# Refining a minibinder against a Paenibacillus protein

The target is a signal peptide containing protein from Paenibacillus.

Target sequence: MKKKIFIGVSAACLALSFFVGQYISTSSVQSENHLAVADNNLPLNEQVWGTQVAIKGTVIKQEDSSLREADVPGQGFSFPVTPATVQVTEVLYGDVDTKQLTLLQHGSDDDKKSAAHFVKVGQEYILLLTKTEDGKYWSYNYDDGIWNVVNGKVTKNTEQISKSLMTMSDKSEKVFKDEIVKAIKNQKKSSQ

Starting binder: SLLEIAKKYKEEARDNRVLQRKFDEIIKKIENKDDDDDDDDIEELKRLAGSLIEQLKAIKKQQQ

Folding the sequences together gives this model.
């Protein structure tokens, strides 16, 4: 009997196959990441706060995983990242004057939990991004900025996004672009 | 320690409720860890914290 079994199950529940067998645990313990995101009911323009760039692009390469330094004064640490190269096909918001950009993804390809959420080479995305000091990009707010474009529809693979972001899933590409750009242009801080 | 870092950056994220909540999740997981078997879990928490810290710093720099 090991508490690792419990921890491993809760960390691996992104597929949410738990939802049938442990309703209360899934809603309270096993879905803590889900509930924390779901509790975030901000309007869309507050949800997208921090977005500097929005683009449409195709992933053309996934780079080798490497360690990146968290520059914390007095006590830095390193963490694995897996960059992806994105061919920019359209700039929706902000200043991007390059044909390609580097999307950073947390985790390494030998960690299956992280790799399951990596972008896929050859796929199209709309990306809501924040630029780093060294000219790379993160999805704004962890993974909330990564949106699949498939057959003219925009979808998101995770069920753990806020209510206002959930309303954006399954929209046509045109509707998604119009609404997301409007929200970003009107973004504002959510609290103080 | 990672706990002290996460608490610091949760406070620095007070303007972004989504990031603040993600740091809170990290803090909660650290405080609830079993000391016996959690080395892999702490590395996962460092990975999550590292990316969130960098994202928060980038947001704050743009707003200045």
């Amino acid at each position: 009997m090991k508490k690792k079994i419990f921890i491993g199950v809760s960390a691996a529940c992104l597929a949410l196959s738990f939802f049938v067998g442990q309703y209360i645990s899934t809603s309270s313990v096993q879905s803590e990441n889900h509930l924390a995101v779901a509790d975030n009911n901000l309007p869309l323009n507050e949800q997208v706060w921090g977005t500097q760039v929005a683009i449409k692009g195709t992933v053309i390469k996934q780079e080798d995983s490497s360690l990146r330094e968290a520059d914390v004064p007095g006590q830095g640490f390193s963490f694995p990242v897996t960059p992806a190269t994105v061919q920019v096909t359209e700039v929706l918001y902000g200043d991007v004057d390059t044909k390609q950009l580097t999307l950073l993804q947390h985790g390494s390809d030998d960690d299956k939990k992280s790799a399951a959420h990596f972008v896929k080479v050859g796929q199209e995305y709309i990306l809501l991004l924040t630029k780093t000091e060294d000219g790379k990009y993160w999805s704004y707010n962890y993974d909330d900025g990564i949106w699949n474009v498939v057959n003219g529809k925009v979808t998101k693979n995770t069920e753990q996004i806020s209510k206002s972001l959930m309303t954006m899933s399954d929209k046509s590409e045109k509707v998604f672009k119009d609404e997301i750009v409007k929200a970003i242009k009107n973004q504002k801080k959510s609290s103080q | 320690s990672l706990l002290e870092i996460a608490k610091k950056y949760k406070e620095e994220a007070r303007d972004n409720r989504v990031l603040q909540r993600k740091f809170d999740e990290i803090i909660k997981k650290i405080e609830n860890k079993d000391d016996d078997d959690d080395d892999d879990d702490i590395e996962e928490l460092k990975r999550l914290a590292g990316s969130l810290i960098e994202q928060l710093k980038a947001i704050k720099k743009q707003q200045q």

Every structure and binding effect here is predicted by computation, and none is measured.

## 1. I5E + Q62N

Is I5E + Q62N worth synthesizing for tighter binding? No, it is predicted to bind worse than the start. Binder I5 nestles against target V72, Q75 and F77, while binder Q62 hydrogen-bonds to target Q52. The candidate cannot be placed reliably, but a charge may suit that greasy patch poorly, and asparagine may lack glutamine's reach.

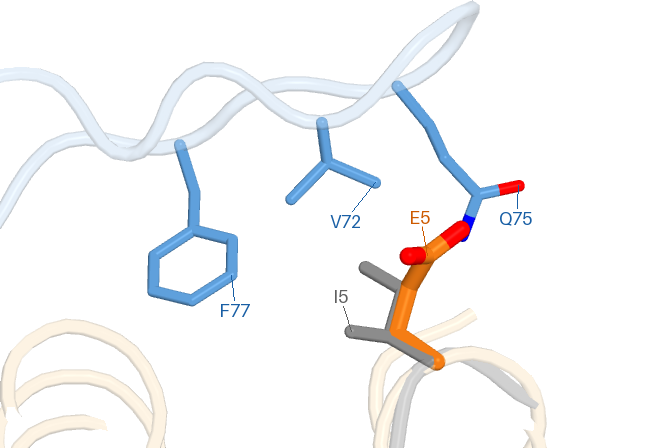
I5E is overlaid on the earlier pose beside target V72, Q75 and F77, with the old side chain gray, the new orange and the target blue. In every panel, a dashed line is a polar contact in that particular model; the description keeps to bonds found in a majority of the models.

## 2. K57L

What is the binding outcome of K57L? A predicted reduction. The lysine donates a hydrogen bond to the backbone of target D71. Leucine cannot, which may explain the loss, although its own position is uncertain.

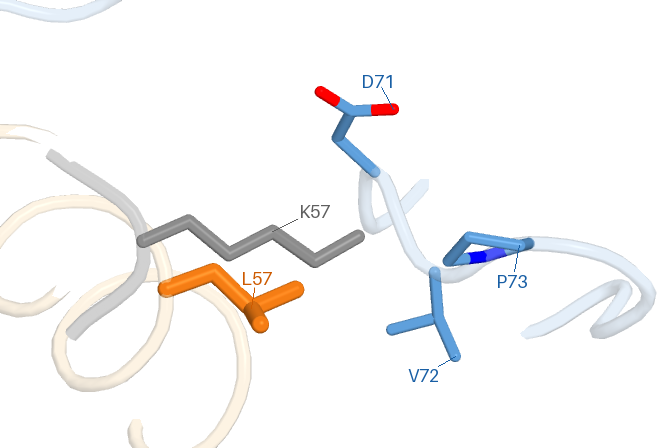
K57L is shown with target D71, V72 and P73.

## 3. L19F + S51D + I53A + E54V

After L19F + S51D + I53A + E54V, does the binder hold on more or less avidly? Less avidly, the prediction suggests, with no dependable bound arrangement. Valine cannot keep E54's salt bridge to target R68 or hydrogen bond to target W138. The other replacements alter side chains touching target N141, W138 and F77, so any could contribute.

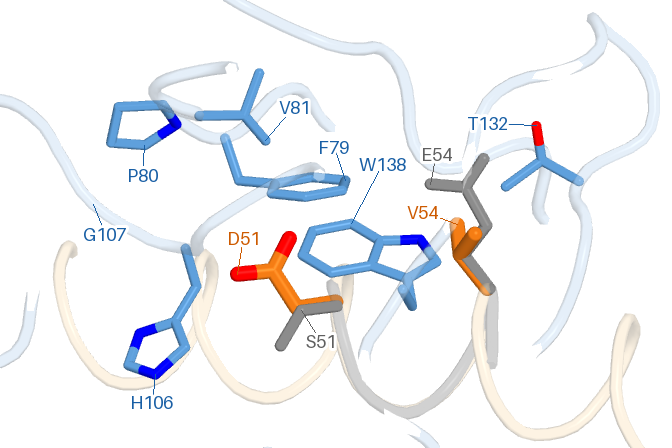
E54V and S51D are overlaid on the earlier pose near target F79, H106 and W138.

## 4. L48K

Does L48K strengthen or weaken the complex? It strengthens the modelled complex and becomes the incumbent, the design carried forward. Both side chains lean from the third helix against target Y142, so lysine's hydrocarbon stem apparently substitutes for leucine. The gain may lie elsewhere: binder D15, N16 and V18 now reach target S190, W49 and Q47, respectively.

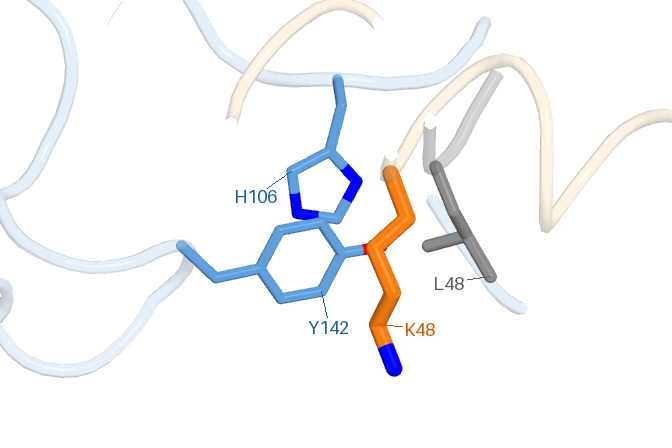
L48K is shown with target H106 and Y142.

## 5. V18I + R47S + A58S + Q63E

Is V18I + R47S + A58S + Q63E worth making? Likely so: predicted binding improves, and all four join the incumbent. Binder S47 trades arginine's salt bridge with target D111 for hydrogen bonds to the target backbone at P80 and G107. Binder I18 reaches target L42, binder S58 bonds to the backbone of target K131, and binder E63 pairs with target K189. No replacement can take sole credit.

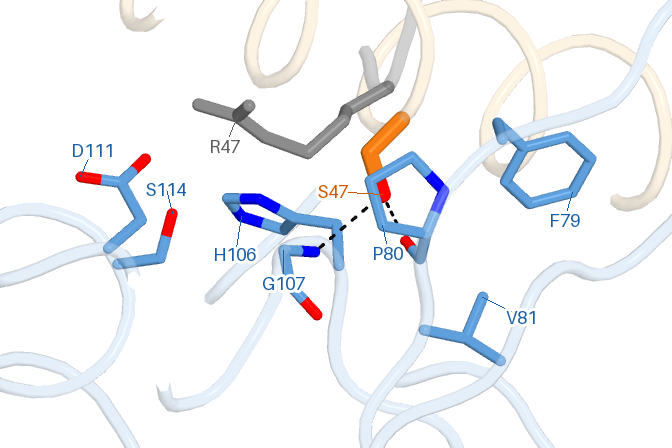
R47S is shown with target P80, H106, G107 and D111.

## 6. S51I

What does S51I do to binding? It reduces predicted affinity. Serine touches target W138, and isoleucine also reaches target H106 and Y142. However, binder S47 loses its bond to target P80, suggesting that the branched side chain crowds the third helix's seat.

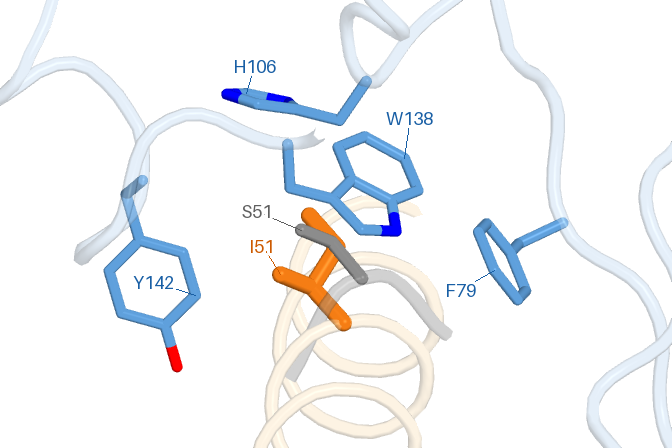
S51I is shown with target H106, W138 and Y142.

## 7. S47Y

After S47Y, is binding more or less avid? Far less avid, by prediction. Tyrosine rests against target P80 and G107 but loses serine's hydrogen bonds to their backbone. Its ring is probably too large for that close approach.

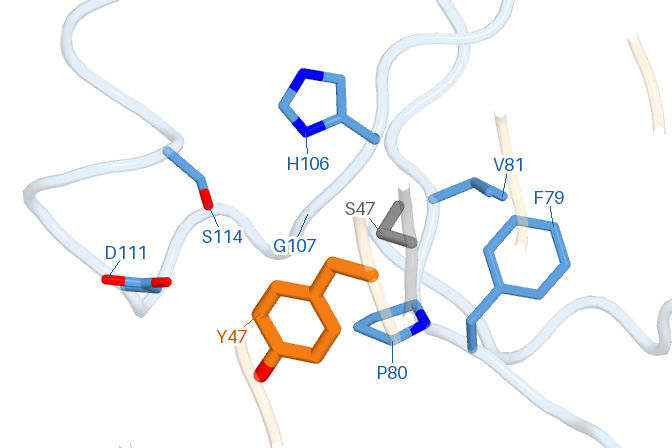
S47Y is shown with target F79, P80, H106 and G107.

## 8. K22N + Q55V

Does K22N + Q55V strengthen or weaken the complex? It is predicted to strengthen it, and both replacements are kept. Binder N22, on the second helix, gains a hydrogen bond to target N141. Binder V55 gives up glutamine's bonds to the target backbone yet still fits against target T130, W138 and Y140. Either the new bond or a nonpolar group among aromatics could help.

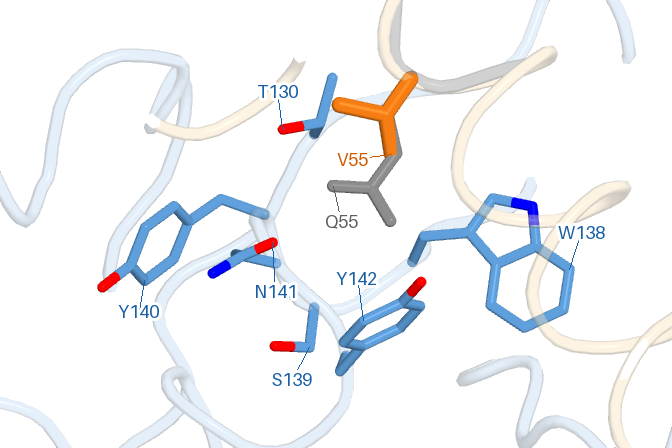
Q55V is shown with target T130, W138 and Y140.

## 9. N22L + K61H

Would N22L + K61H merit synthesis? No, predicted binding is much worse. Leucine cannot keep the hydrogen bond to target N141, and histidine loses K61's faint contact with target E133. The missing bond seems the likelier cause, though neither replacement is tested alone.

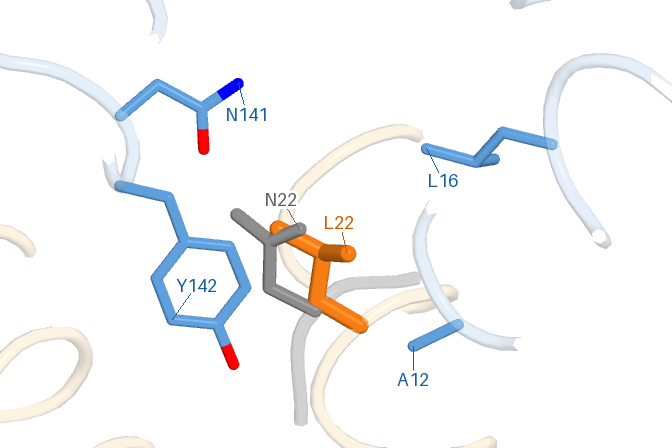
N22L is shown with target N141 and Y142.

## 10. I18V + L52K

What is the outcome of I18V + L52K? A drop in computed binding. The shorter valine loses target Q47 and only grazes target L42. Binder K52 adds hydrogen bonds to target Y140 and N141, but these may not repay the lost packing or the cost of confining a charge.

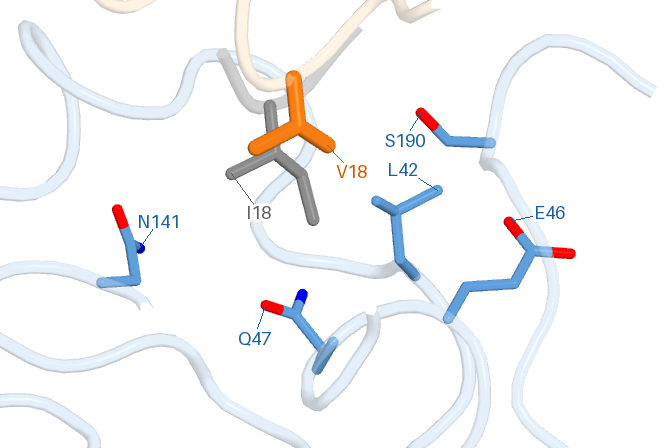
I18V is shown with target L42, Q47 and S190.

## 11. I5L + D15G + S47D + E63D

Does I5L + D15G + S47D + E63D bind more or less avidly? Much less avidly, as modelled. Binder D47 loses the bond to target G107 and brings a negative charge near target D111, probably causing repulsion. Binder L5 also loses target V72, and binder G15 forfeits a salt bridge to target K189, while binder D63 keeps its own.

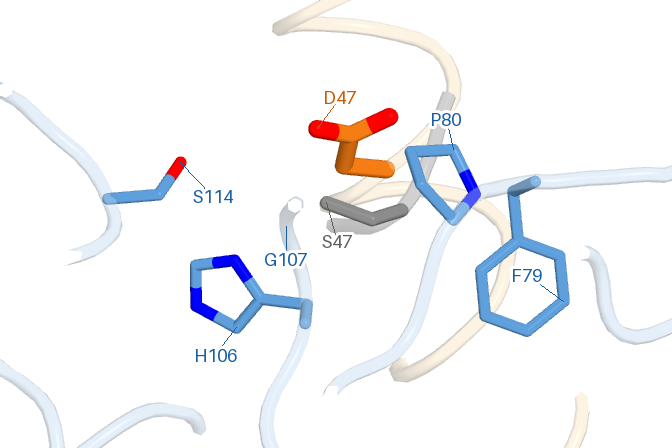
S47D is shown with target P80, H106 and G107.

## 12. Y9L + R17L + I27V + E44Y

Does Y9L + R17L + I27V + E44Y strengthen or weaken the complex? It weakens the predicted complex, and the binder shifts. Binder L9 loses target V72, and binder L17 loses the salt bridge to target D39. These losses may outweigh binder Y44's new contact with target H106. Position 27 makes no lasting target contact either way.

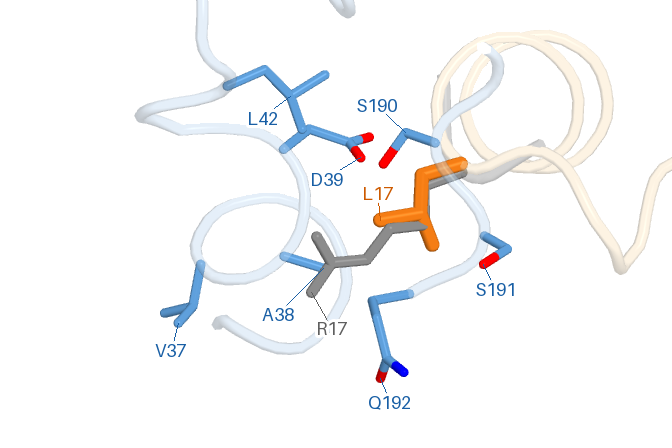
R17L is shown with target D39, S190 and Q192.

## 13. K8M + D15E

Is K8M + D15E worth synthesizing? Probably not, since predicted binding looks unchanged. Binder position 8 only brushes the target, and glutamate preserves the loop's salt bridge to target K189. Elsewhere, binder Q20 gains a bond to target Q192 as binder R17 loses its bridge to target D39.

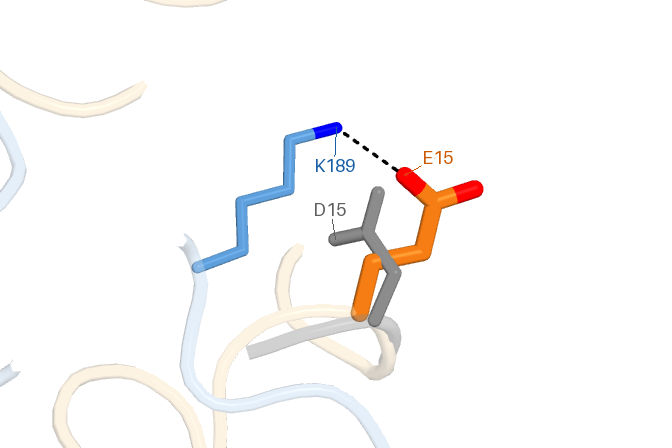
D15E is shown with target K189.

## 14. D15W + E44D

What follows from D15W + E44D? A reduction in expected affinity. Tryptophan lies against target W49 and K189 but sacrifices the salt bridge, perhaps a poor exchange. Binder D44 leaves the like-charge pairing with target D111 unresolved.

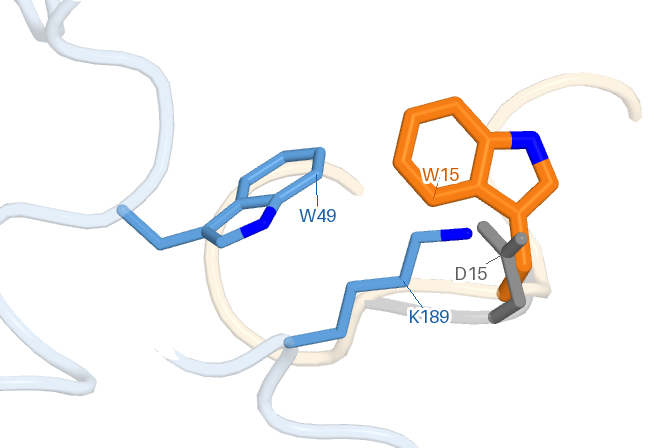
D15W is shown with target W49 and K189.

## 15. E44Y + S51A

After E44Y + S51A, is the target held more or less avidly? More avidly, by prediction, making this candidate the incumbent. Tyrosine removes an acid near target D111 and settles against target H106 and K113. Alanine keeps contact with target W138, and binder S47 gains a hydrogen bond to target H106. Charge relief plausibly helps, but E44Y is never tested alone and also appears in the unsuccessful candidate 12.

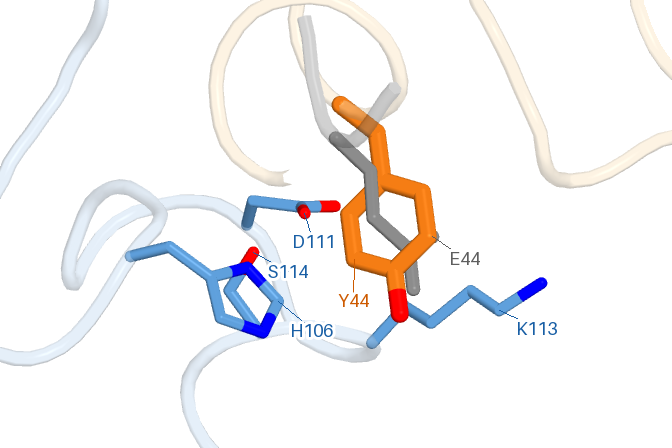
E44Y is shown with target H106, D111 and K113.

## 16. D39E + A51P

Does D39E + A51P strengthen or weaken the complex? Neither, as computed, so the incumbent stays. Binder position 39 sits in a loop without steady target contact. Proline adds contacts with target F79 and H106, perhaps offset as that histidine loses its contact with binder Y44 and its bond to binder S47.

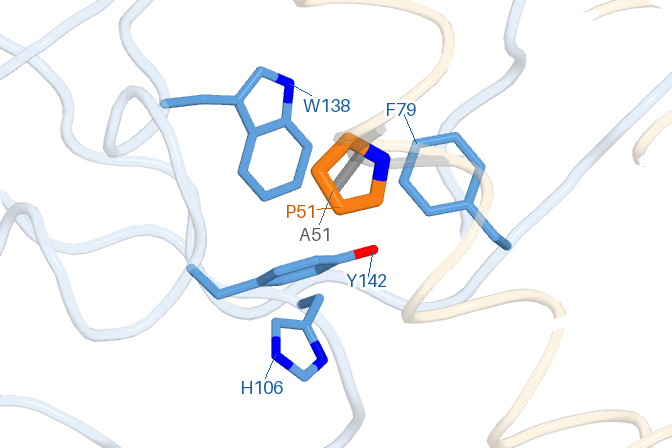
A51P is shown with target F79, H106 and W138.

## 17. N22M + E63A

Is N22M + E63A worth making for a tighter grip? No, it is expected to bind worse. Methionine still touches target Y142 but loses the hydrogen bond to target N141. Alanine gives up both contact with target W49 and the salt bridge to target K189. Either loss could matter.

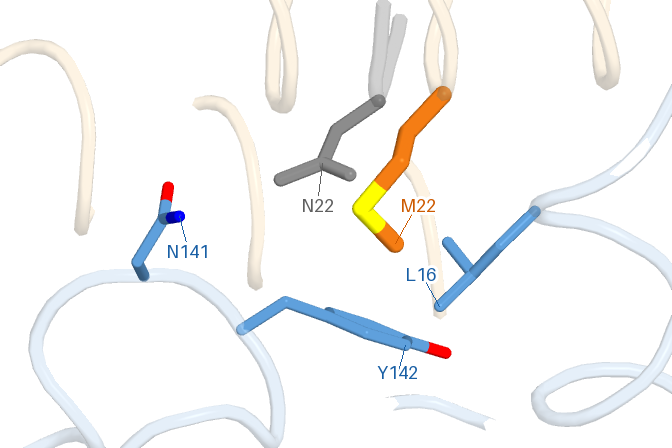
N22M is shown with target N141 and Y142.

## 18. R21L + D37E + S47K + A51L

What is the outcome of R21L + D37E + S47K + A51L? A large predicted reduction. Binder positions 21 and 37 have little or no target contact, so suspicion falls on the added bulk at 47 and 51. Lysine loses serine's bond to target H106, leucine presses into the target's aromatic cluster, and the binder shifts, losing its bond to target N141.

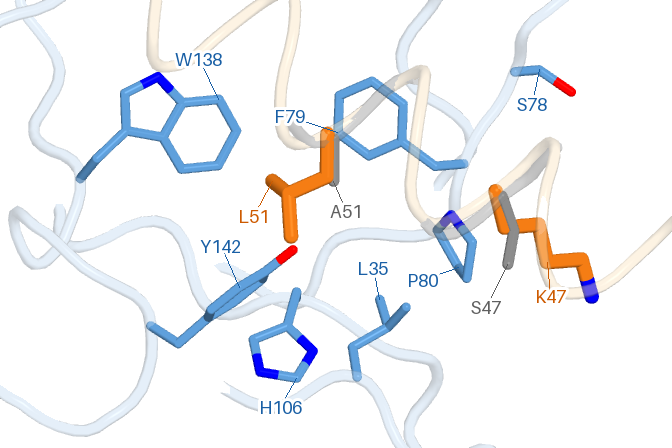
S47K and A51L are shown near target F79, P80, H106 and W138, with the old binder overlaid on the new pose.

## What the target wants

The best design is candidate 15, carrying V18I + K22N + E44Y + R47S + L48K + S51A + Q55V + A58S + Q63E. It is predicted to bind far better than the start, with a confidently modelled interface.

Final binder: SLLEIAKKYKEEARDNRILQRNFDEIIKKIENKDDDDDDDDIEYLKSKAGALIEVLKSIKKQEQ

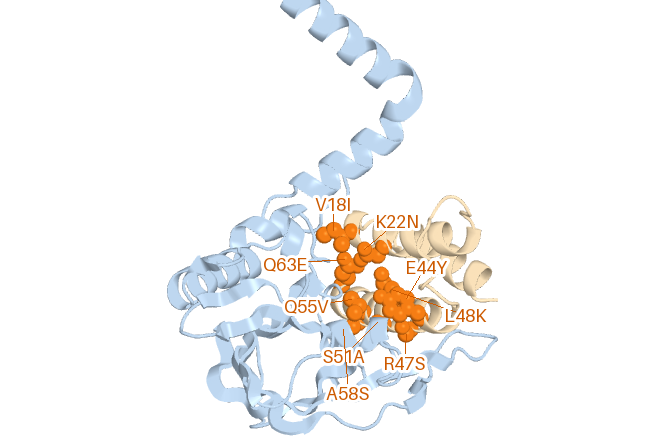
The final complex shows the target in pale blue, the binder in pale orange and the replaced side chains as orange spheres.

The predictions favor a third helix seated closely against target H106, W138 and Y142. That means a small hydrogen-bonding serine at binder position 47, a compact residue such as alanine at 51, and lysine over leucine at 48. Tyrosine at 44, valine at 55 and serine at 58 also fit, though their support comes from combined replacements.

Around this core, the predictions favor nonpolar packing from binder I5 and I18, and hydrogen bonds from binder N22 to target N141 and binder K57 to target D71. They also favor complementary charges: acids at binder 15 and 63 for target K189, binder R17 for target D39, and binder E54 for target R68. Of these, only K57 is tested alone.

They disfavor bulk at binder 47, large branched side chains at 51, acids near target D111, and trading these polar partnerships for extra nonpolar contact.